The binder covered a patch of loops and helices on a bacterial protein-tyrosine-phosphatase, a surface rich in arginine and lysine but also bearing acidic and small neutral side chains. All structures and binding effects described here came from computation rather than experiment.

Target sequence: MNAKSMRILFLCTRNSCRSIMAEAITNHYSNGRYLSFSAGSVPTGKVHPKALKTLANHDIKPNAPRSKSWNEFKSESIDLVITVCDQVARESCPIFLGHPKILHWSIPDPAKVKGSEMQINNGFEEVFSQLKQRIEKELLS

Starting antibody Fv: VH: QITLKESGPTLVKPTQTLTLTCTVSGFSLADYEVHWIRQPPGKALEWLGVIYTDGVTSYNAAFMSRLTITKDNSKNQVVLTMNNMDPVDTATYYCARAADYSPYFAYWGQGTLVTVSS VL: DIQMTQSPSSLSASVGDRVTITCKASQDIDDYLAWYQQKPGKAPKLLIYDADDRATGVPDRFSGSGYGTDFTFTISSLQPEDIATYFCQQQAAQQGTFGQGTKLEIK

Backbone model:
Amino acid sequence: MNAKSMRILFLCTRNSCRSIMAEAITNHYSNGRYLSFSAGSVPTGKVHPKALKTLANHDIKPNAPRSKSWNEFKSESIDLVITVCDQVARESCPIFLGHPKILHWSIPDPAKVKGSEMQINNGFEEVFSQLKQRIEKELLS
Amino acid sequence: QITLKESGPTLVKPTQTLTLTCTVSGFSLADYEVHWIRQPPGKALEWLGVIYTDGVTSYNAAFMSRLTITKDNSKNQVVLTMNNMDPVDTATYYCARAADYSPYFAYWGQGTLVTVSS
Amino acid sequence: DIQMTQSPSSLSASVGDRVTITCKASQDIDDYLAWYQQKPGKAPKLLIYDADDRATGVPDRFSGSGYGTDFTFTISSLQPEDIATYFCQQQAAQQGTFGQGTKLEIK
Repeated sequence: MNAKSMRILFLCTRNSCRSIMAEAITNHYSNGRYLSFSAGSVPTGKVHPKALKTLANHDIKPNAPRSKSWNEFKSESIDLVITVCDQVARESCPIFLGHPKILHWSIPDPAKVKGSEMQINNGFEEVFSQLKQRIEKELLS
Repeated sequence: QITLKESGPTLVKPTQTLTLTCTVSGFSLADYEVHWIRQPPGKALEWLGVIYTDGVTSYNAAFMSRLTITKDNSKNQVVLTMNNMDPVDTATYYCARAADYSPYFAYWGQGTLVTVSS
Repeated sequence: DIQMTQSPSSLSASVGDRVTITCKASQDIDDYLAWYQQKPGKAPKLLIYDADDRATGVPDRFSGSGYGTDFTFTISSLQPEDIATYFCQQQAAQQGTFGQGTKLEIK
């Protein structure tokens, strides 16, 4: 009944867009196989509103999403770490309990998209699609 | 109106412990982290450390053996404690808060000059 | 540890001049760089964040550019009130580091 979920930590420098969406997508589709979290090395402290809107457009409701420091996870047992932006992959992340395997997914930053409201929204949708495809191929297959 | 204000002694003798208090207004310490930064006279700013909303701290490696940051959310206070002060620690000490959607320091206290001399 | 190197260390210019200050990072920091203005006896004021975004209320004569390791801060037409020291800061890594500053004077 209570099979132990594999614990995944998604990392991005800001923990406001990509890692937030990756956490939510993974938790939504994993059917309890994974329990995922997210953190940042230099968090903004706020989740981007368009990341939340994009998740809502796909009927995904994140559980208490928060932009937070990876230092909160130093005492947590983590089985897998996935860096989703190139900058955080350049850093030495903390040693986490569980001695996790570390993977890297190079995902563009949707918060950097300039232009009309539609162009910005499309940028977030494209990043959502890339994350979902990676999660389906590499975690759920 | 978001404000931060540093208070504490302006003169400290070598080997003594410095304690500075940052009193904040216009935001909650439950919602925002607070940083400490210092500036020696005529020199670059140096980041000292941060206390996050949940009380987790992170410190500049150069100072971590002597540095403690604590807070009291109900008093709107963040406290910097720095042991074993030396004349090279003479600086203006600031507390600061990041902007809402970026980690860059949008709000600064006025700073307090601390002189360390015998 | 990411080091930020500013140049020049000091600069004199006339009102109306275009002023350019540079920062180089010791490693790739994407666009995670800010520029601050600091007037004597005052705390720094954030002008530019994420290399090229102006903070709220900052006049459009202030601009920034760059990506990776080389960053530029520009005042398009220098005003008398722009006399200050200007600092860059990286926030790509947890220990955000500052450049040593550029002191700007009016001649």

Heavy- and light-chain residues carry the prefixes H: and L: and are numbered sequentially along each chain; target residues have no prefix. At the start, the heavy chain lay against Val42, Pro43, Lys46 and the stretch from Ser69 to Glu72. Light-chain aspartates paired with Arg90, Lys112 and Lys114, and both chains met Arg14. Each design was built on, and compared with, the best so far, called the template.

## Design 1: H:Ser102 and L:Asp30

Mutating H:serine 102 to methionine and L:aspartate 30 to glutamate was a predicted setback. H:Ser102 in CDR-H3 had only grazed Thr44, while L:Asp30 in CDR-L1 had formed a salt bridge with Arg90. The variant could not be placed reliably on the target, so its contacts were unknown. Either longer side chain may have fitted poorly, and neither was kept.

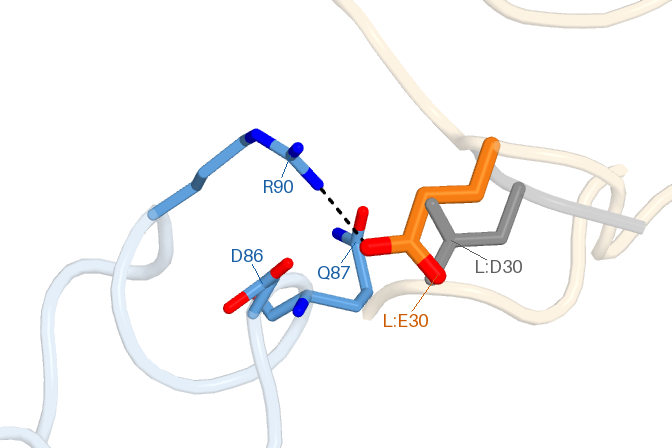
L:aspartate 30 to glutamate, with the old side chain in gray, the new in orange, and target Asp86, Gln87 and Arg90 in blue. These views use one predicted model apiece and draw its polar contacts as dashes; the text follows the consensus of the predictions, so the two can differ.

## Design 2: H:Tyr101

The computed binding outcome for H:tyrosine 101 to phenylalanine, relative to the template, was a wash. This CDR-H3 ring still rested against Lys46 and now also reached Pro49, suggesting that the hydroxyl had contributed little. The tyrosine stayed.

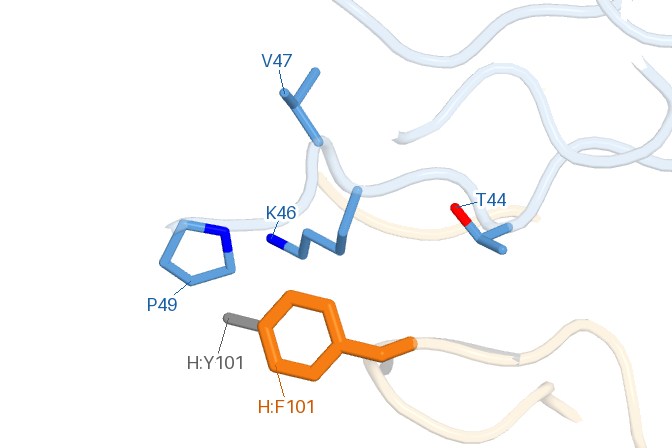
H:tyrosine 101 to phenylalanine, beside target Lys46 and Pro49.

## Design 3: H:Pro103 and L:Asp50

With H:proline 103 to methionine and L:aspartate 50 to tryptophan, predicted engagement with the target faded sharply. H:Pro103 in CDR-H3 had packed against Arg14 and Val42, and L:Asp50 in CDR-L2 had formed salt bridges with Arg14 and Lys112. No dependable model of the new complex emerged. Replacing a carboxylate between basic residues with a bulky indole was a plausible cause, although the methionine may also have contributed. Both mutations were dropped.

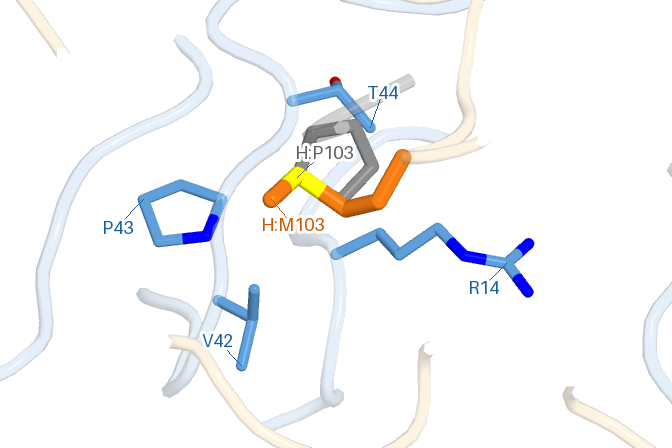
H:proline 103 to methionine, with target Arg14, Val42, Pro43 and Thr44.

## Design 4: H:Pro103

Mutating H:proline 103 to valine appeared to leave modelled affinity higher. Valine preserved the packing against Arg14 and Val42 and extended it to Thr44, while H:Asp31 in CDR-H1 gained a backbone hydrogen bond to Lys46. The branched side chain may have filled the space better, or removing the proline ring may have let the loop settle. This design became the template.

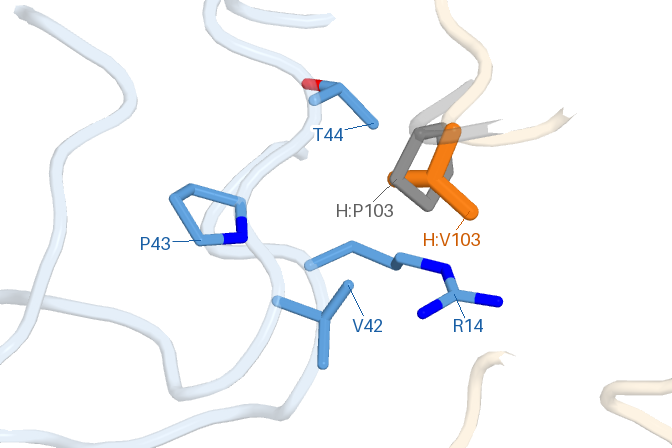
H:proline 103 to valine, with target Arg14, Val42, Pro43 and Thr44.

## Design 5: H:Tyr52 and L:Asp31

With H:tyrosine 52 to aspartate and L:aspartate 31 to asparagine, expected binding strength seemed level with the template. The CDR-H2 tyrosine had lain against Pro43 and Ser69, whereas aspartate scarcely reached Ser69. In CDR-L1, asparagine replaced a salt bridge to Lys112 with a hydrogen bond and packing, and neighbouring L:Asp30 took up a salt bridge to that lysine. Gains may have offset losses, but the mutations were not tested separately. Neither was retained.

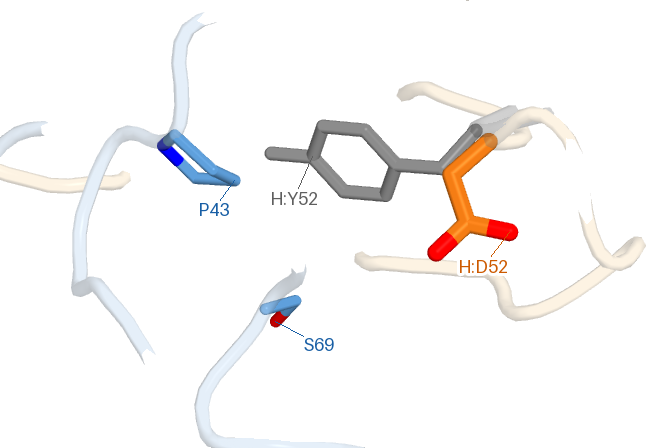
H:tyrosine 52 to aspartate, near target Pro43 and Ser69.

## Design 6: L:Ala92

Predicted affinity after L:alanine 92 to glycine was essentially unaltered. This CDR-L3 position traded packing against Gln87 for a backbone hydrogen bond to it. Elsewhere, the backbone hydrogen bonds from H:Asp31 to Lys46 and from L:Asp28 to Arg90 disappeared, perhaps cancelling any benefit. Alanine remained in the template.

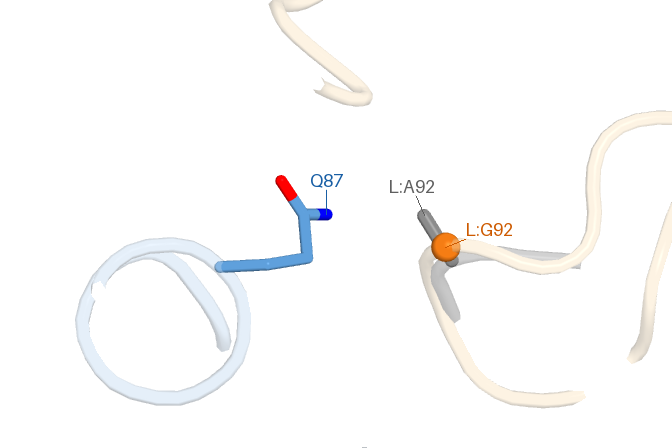
L:alanine 92 to glycine, next to target Gln87.

## Design 7: H:Val56

Mutating H:valine 56 to glutamine amounted to a neutral change in predicted binding. Both side chains packed against Glu72 from CDR-H2, and the added amide apparently found no hydrogen-bonding partner on the target. The template was unchanged.

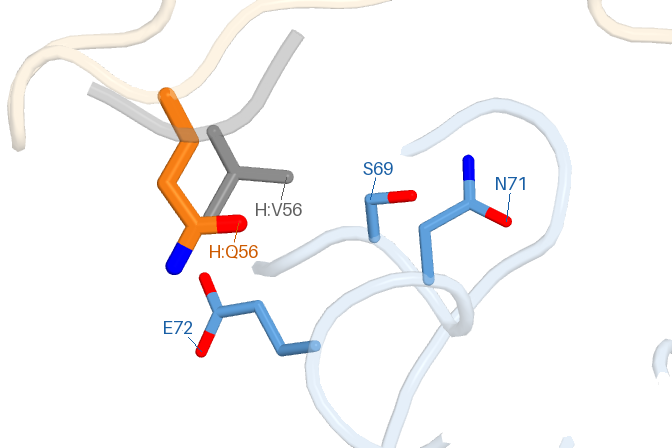
H:valine 56 to glutamine, with target Ser69, Asn71 and Glu72.

## Design 8: H:Val56

For H:valine 56 to tyrosine, the modelled binding outcome was neither a gain nor a loss against the template. Where valine had touched Glu72, tyrosine spread across Ser69, Asn71 and Glu72 and hydrogen-bonded to the Glu72 backbone. The contacts did not explain why this broader footprint brought no advantage. Valine was kept.

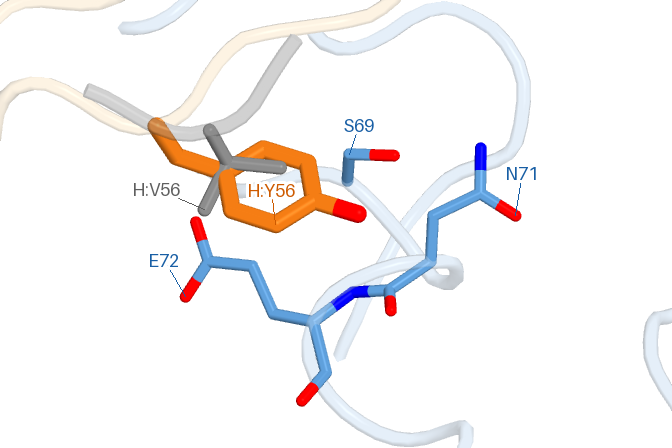
H:valine 56 to tyrosine, with target Ser69, Asn71 and Glu72.

## Design 9: L:Asp31 and L:Tyr32

With L:aspartate 31 to glutamate and L:tyrosine 32 to asparagine, engagement was predicted to remain steady. The longer acid maintained the salt bridge to Lys112. Beside it in CDR-L1, aromatic packing against Thr13, Arg14 and Gln87 gave way to a hydrogen bond with Arg14, which may have compensated on this polar surface. Neither mutation was carried forward.

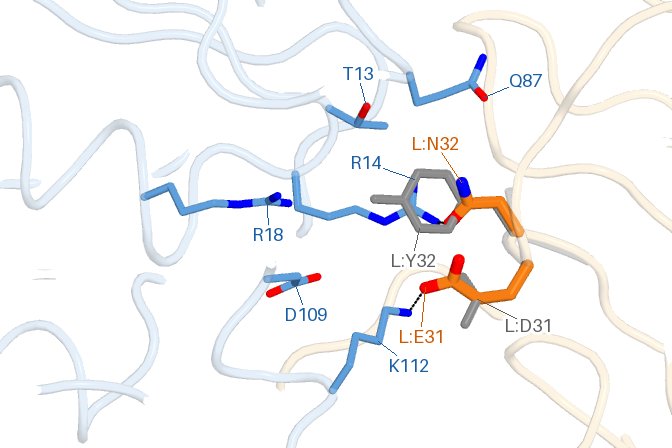
L:tyrosine 32 to asparagine and L:aspartate 31 to glutamate, among target Thr13, Arg14, Gln87 and Lys112.

## Design 10: L:Asp28

Mutating L:aspartate 28 to lysine seemed to leave computed affinity where it was. The CDR-L1 aspartate had engaged Arg90 through a salt bridge, a backbone hydrogen bond and packing; lysine retained only the packing. The charge reversal may have been tolerated because L:Asp30 was still available to pair with Arg90. The template kept its aspartate.

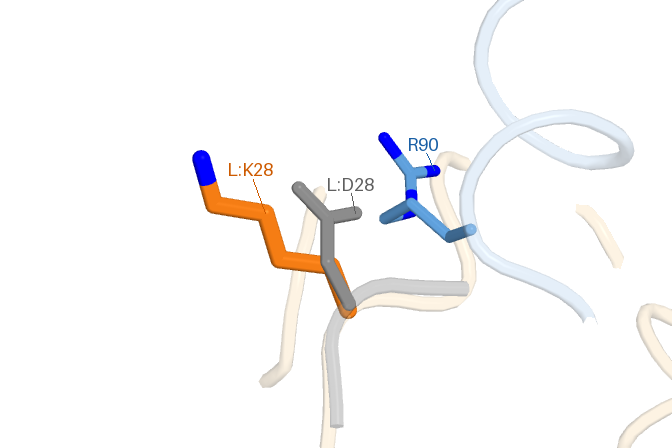
L:aspartate 28 to lysine, beside target Arg90.

## Design 11: L:Asp28

Predicted binding strength for L:aspartate 28 to asparagine was on a par with the template. Like lysine, the neutral amide lay against Arg90 without the salt bridge or backbone hydrogen bond. Together, these variants suggested that charge at this position mattered little. The mutation was not adopted.

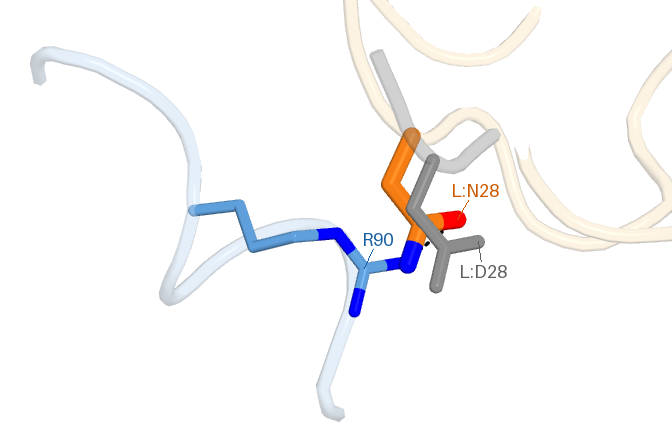
L:aspartate 28 to asparagine, beside target Arg90.

## Design 12: L:Asp53

Expected affinity for L:aspartate 53 to serine was classed as unaltered. The CDR-L2 salt bridge to Lys114 dwindled to a glancing contact, while L:Gln94 gained a hydrogen bond to the Ser41 backbone. The ion pair may have been worth little, as is common when water competes, or the new bond may have offset its loss. The template stood.

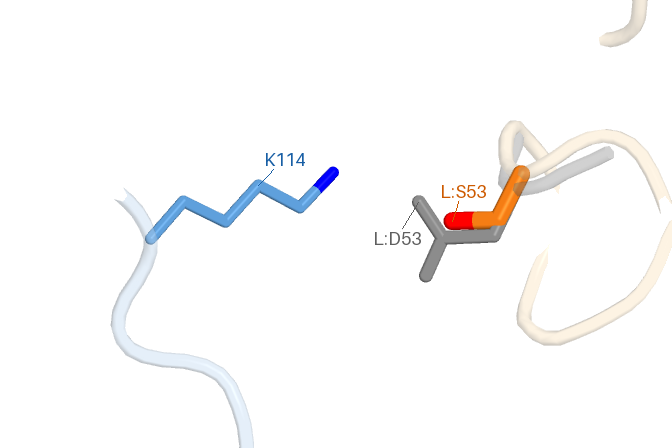
L:aspartate 53 to serine, near target Lys114.

## Design 13: H:Asp54

Mutating H:aspartate 54 to serine was a large predicted improvement. The CDR-H2 aspartate had formed a salt bridge with Arg66 but also sat close to the like-charged Glu72. Serine gave up the bridge and hydrogen-bonded to Glu72. Nearby, H:Val56 gained packing against Asn71, and H:Thr57 a backbone hydrogen bond to it. Relief of charge repulsion probably let the loop settle against this helix, outweighing the lost ion pair. This design became the template.

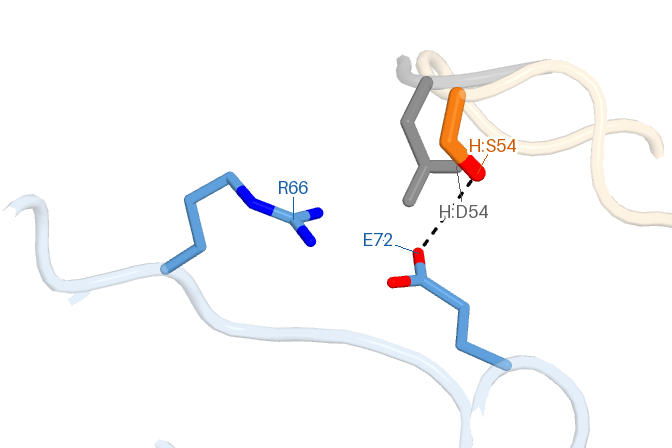
H:aspartate 54 to serine, with target Arg66 and Glu72.

## Design 14: L:Gln94 and L:Gly96

The computed binding outcome for L:glutamine 94 to serine with L:glycine 96 to serine was a gain over the template. In CDR-L3, the glutamine had merely brushed Ser41, Val42 and Glu91. L:Ser94 packed against Ser41 and made both backbone and side-chain hydrogen bonds to Glu91, suggesting that a shorter donor fitted better. Neither L:Gly96 nor L:Ser96 touched the target consistently, but an effect on loop shape remained possible, so the gain could not be assigned to either mutation. Both were retained.

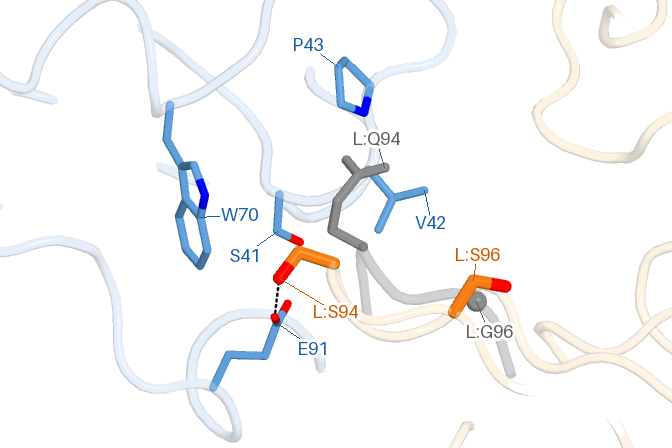
L:glutamine 94 to serine and L:glycine 96 to serine, with target Ser41, Val42 and Glu91.

## The resulting design and the target's preferences

Design 14 was the best overall, with far better predicted binding than the start. It carried H:proline 103 to valine, H:aspartate 54 to serine, L:glutamine 94 to serine and L:glycine 96 to serine, and its interface was modelled with confidence.

Final sequence: VH: QITLKESGPTLVKPTQTLTLTCTVSGFSLADYEVHWIRQPPGKALEWLGVIYTSGVTSYNAAFMSRLTITKDNSKNQVVLTMNNMDPVDTATYYCARAADYSVYFAYWGQGTLVTVSS VL: DIQMTQSPSSLSASVGDRVTITCKASQDIDDYLAWYQQKPGKAPKLLIYDADDRATGVPDRFSGSGYGTDFTFTISSLQPEDIATYFCQQQAASQSTFGQGTKLEIK

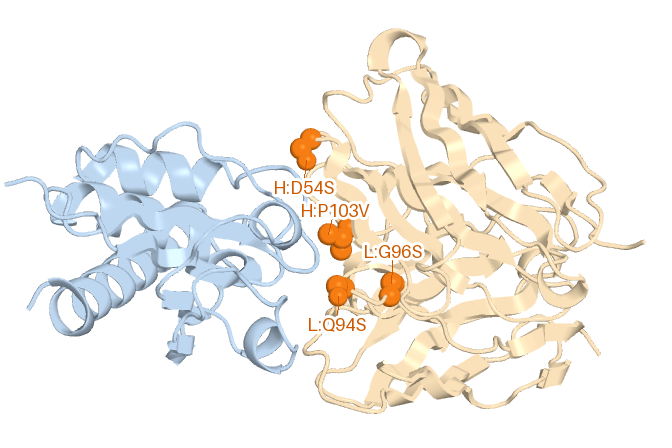
The whole final complex, with the target in pale blue, the binder in pale orange, and side chains that differ from the start as orange spheres.

The predictions favored small, uncharged hydrogen-bond donors opposite the target's glutamates: most clearly H:Ser54 at Glu72, and also L:Ser94, accompanied by L:Ser96, at Glu91. They favored a compact, branched hydrophobic residue, H:Val103, against Arg14, Val42 and Thr44. H:Tyr104 and L:Gln91 also held Arg14, though neither was varied. H:Tyr32 and H:Tyr101 lay against Lys46, and phenylalanine served about as well in place of the latter.

Among the light-chain acids, L:Asp30 at Arg90 and L:Asp50 at Lys112 seemed prudent to keep, and methionine in place of H:Ser102 or H:Val103 prudent to avoid, although this evidence came only from paired mutations. L:Asp28 and L:Asp53 were replaceable, and enlarging H:Val56 brought no benefit. Above all, despite the many basic residues on this surface, the predictions favored keeping negative charge away from Glu72, even at the cost of a salt bridge.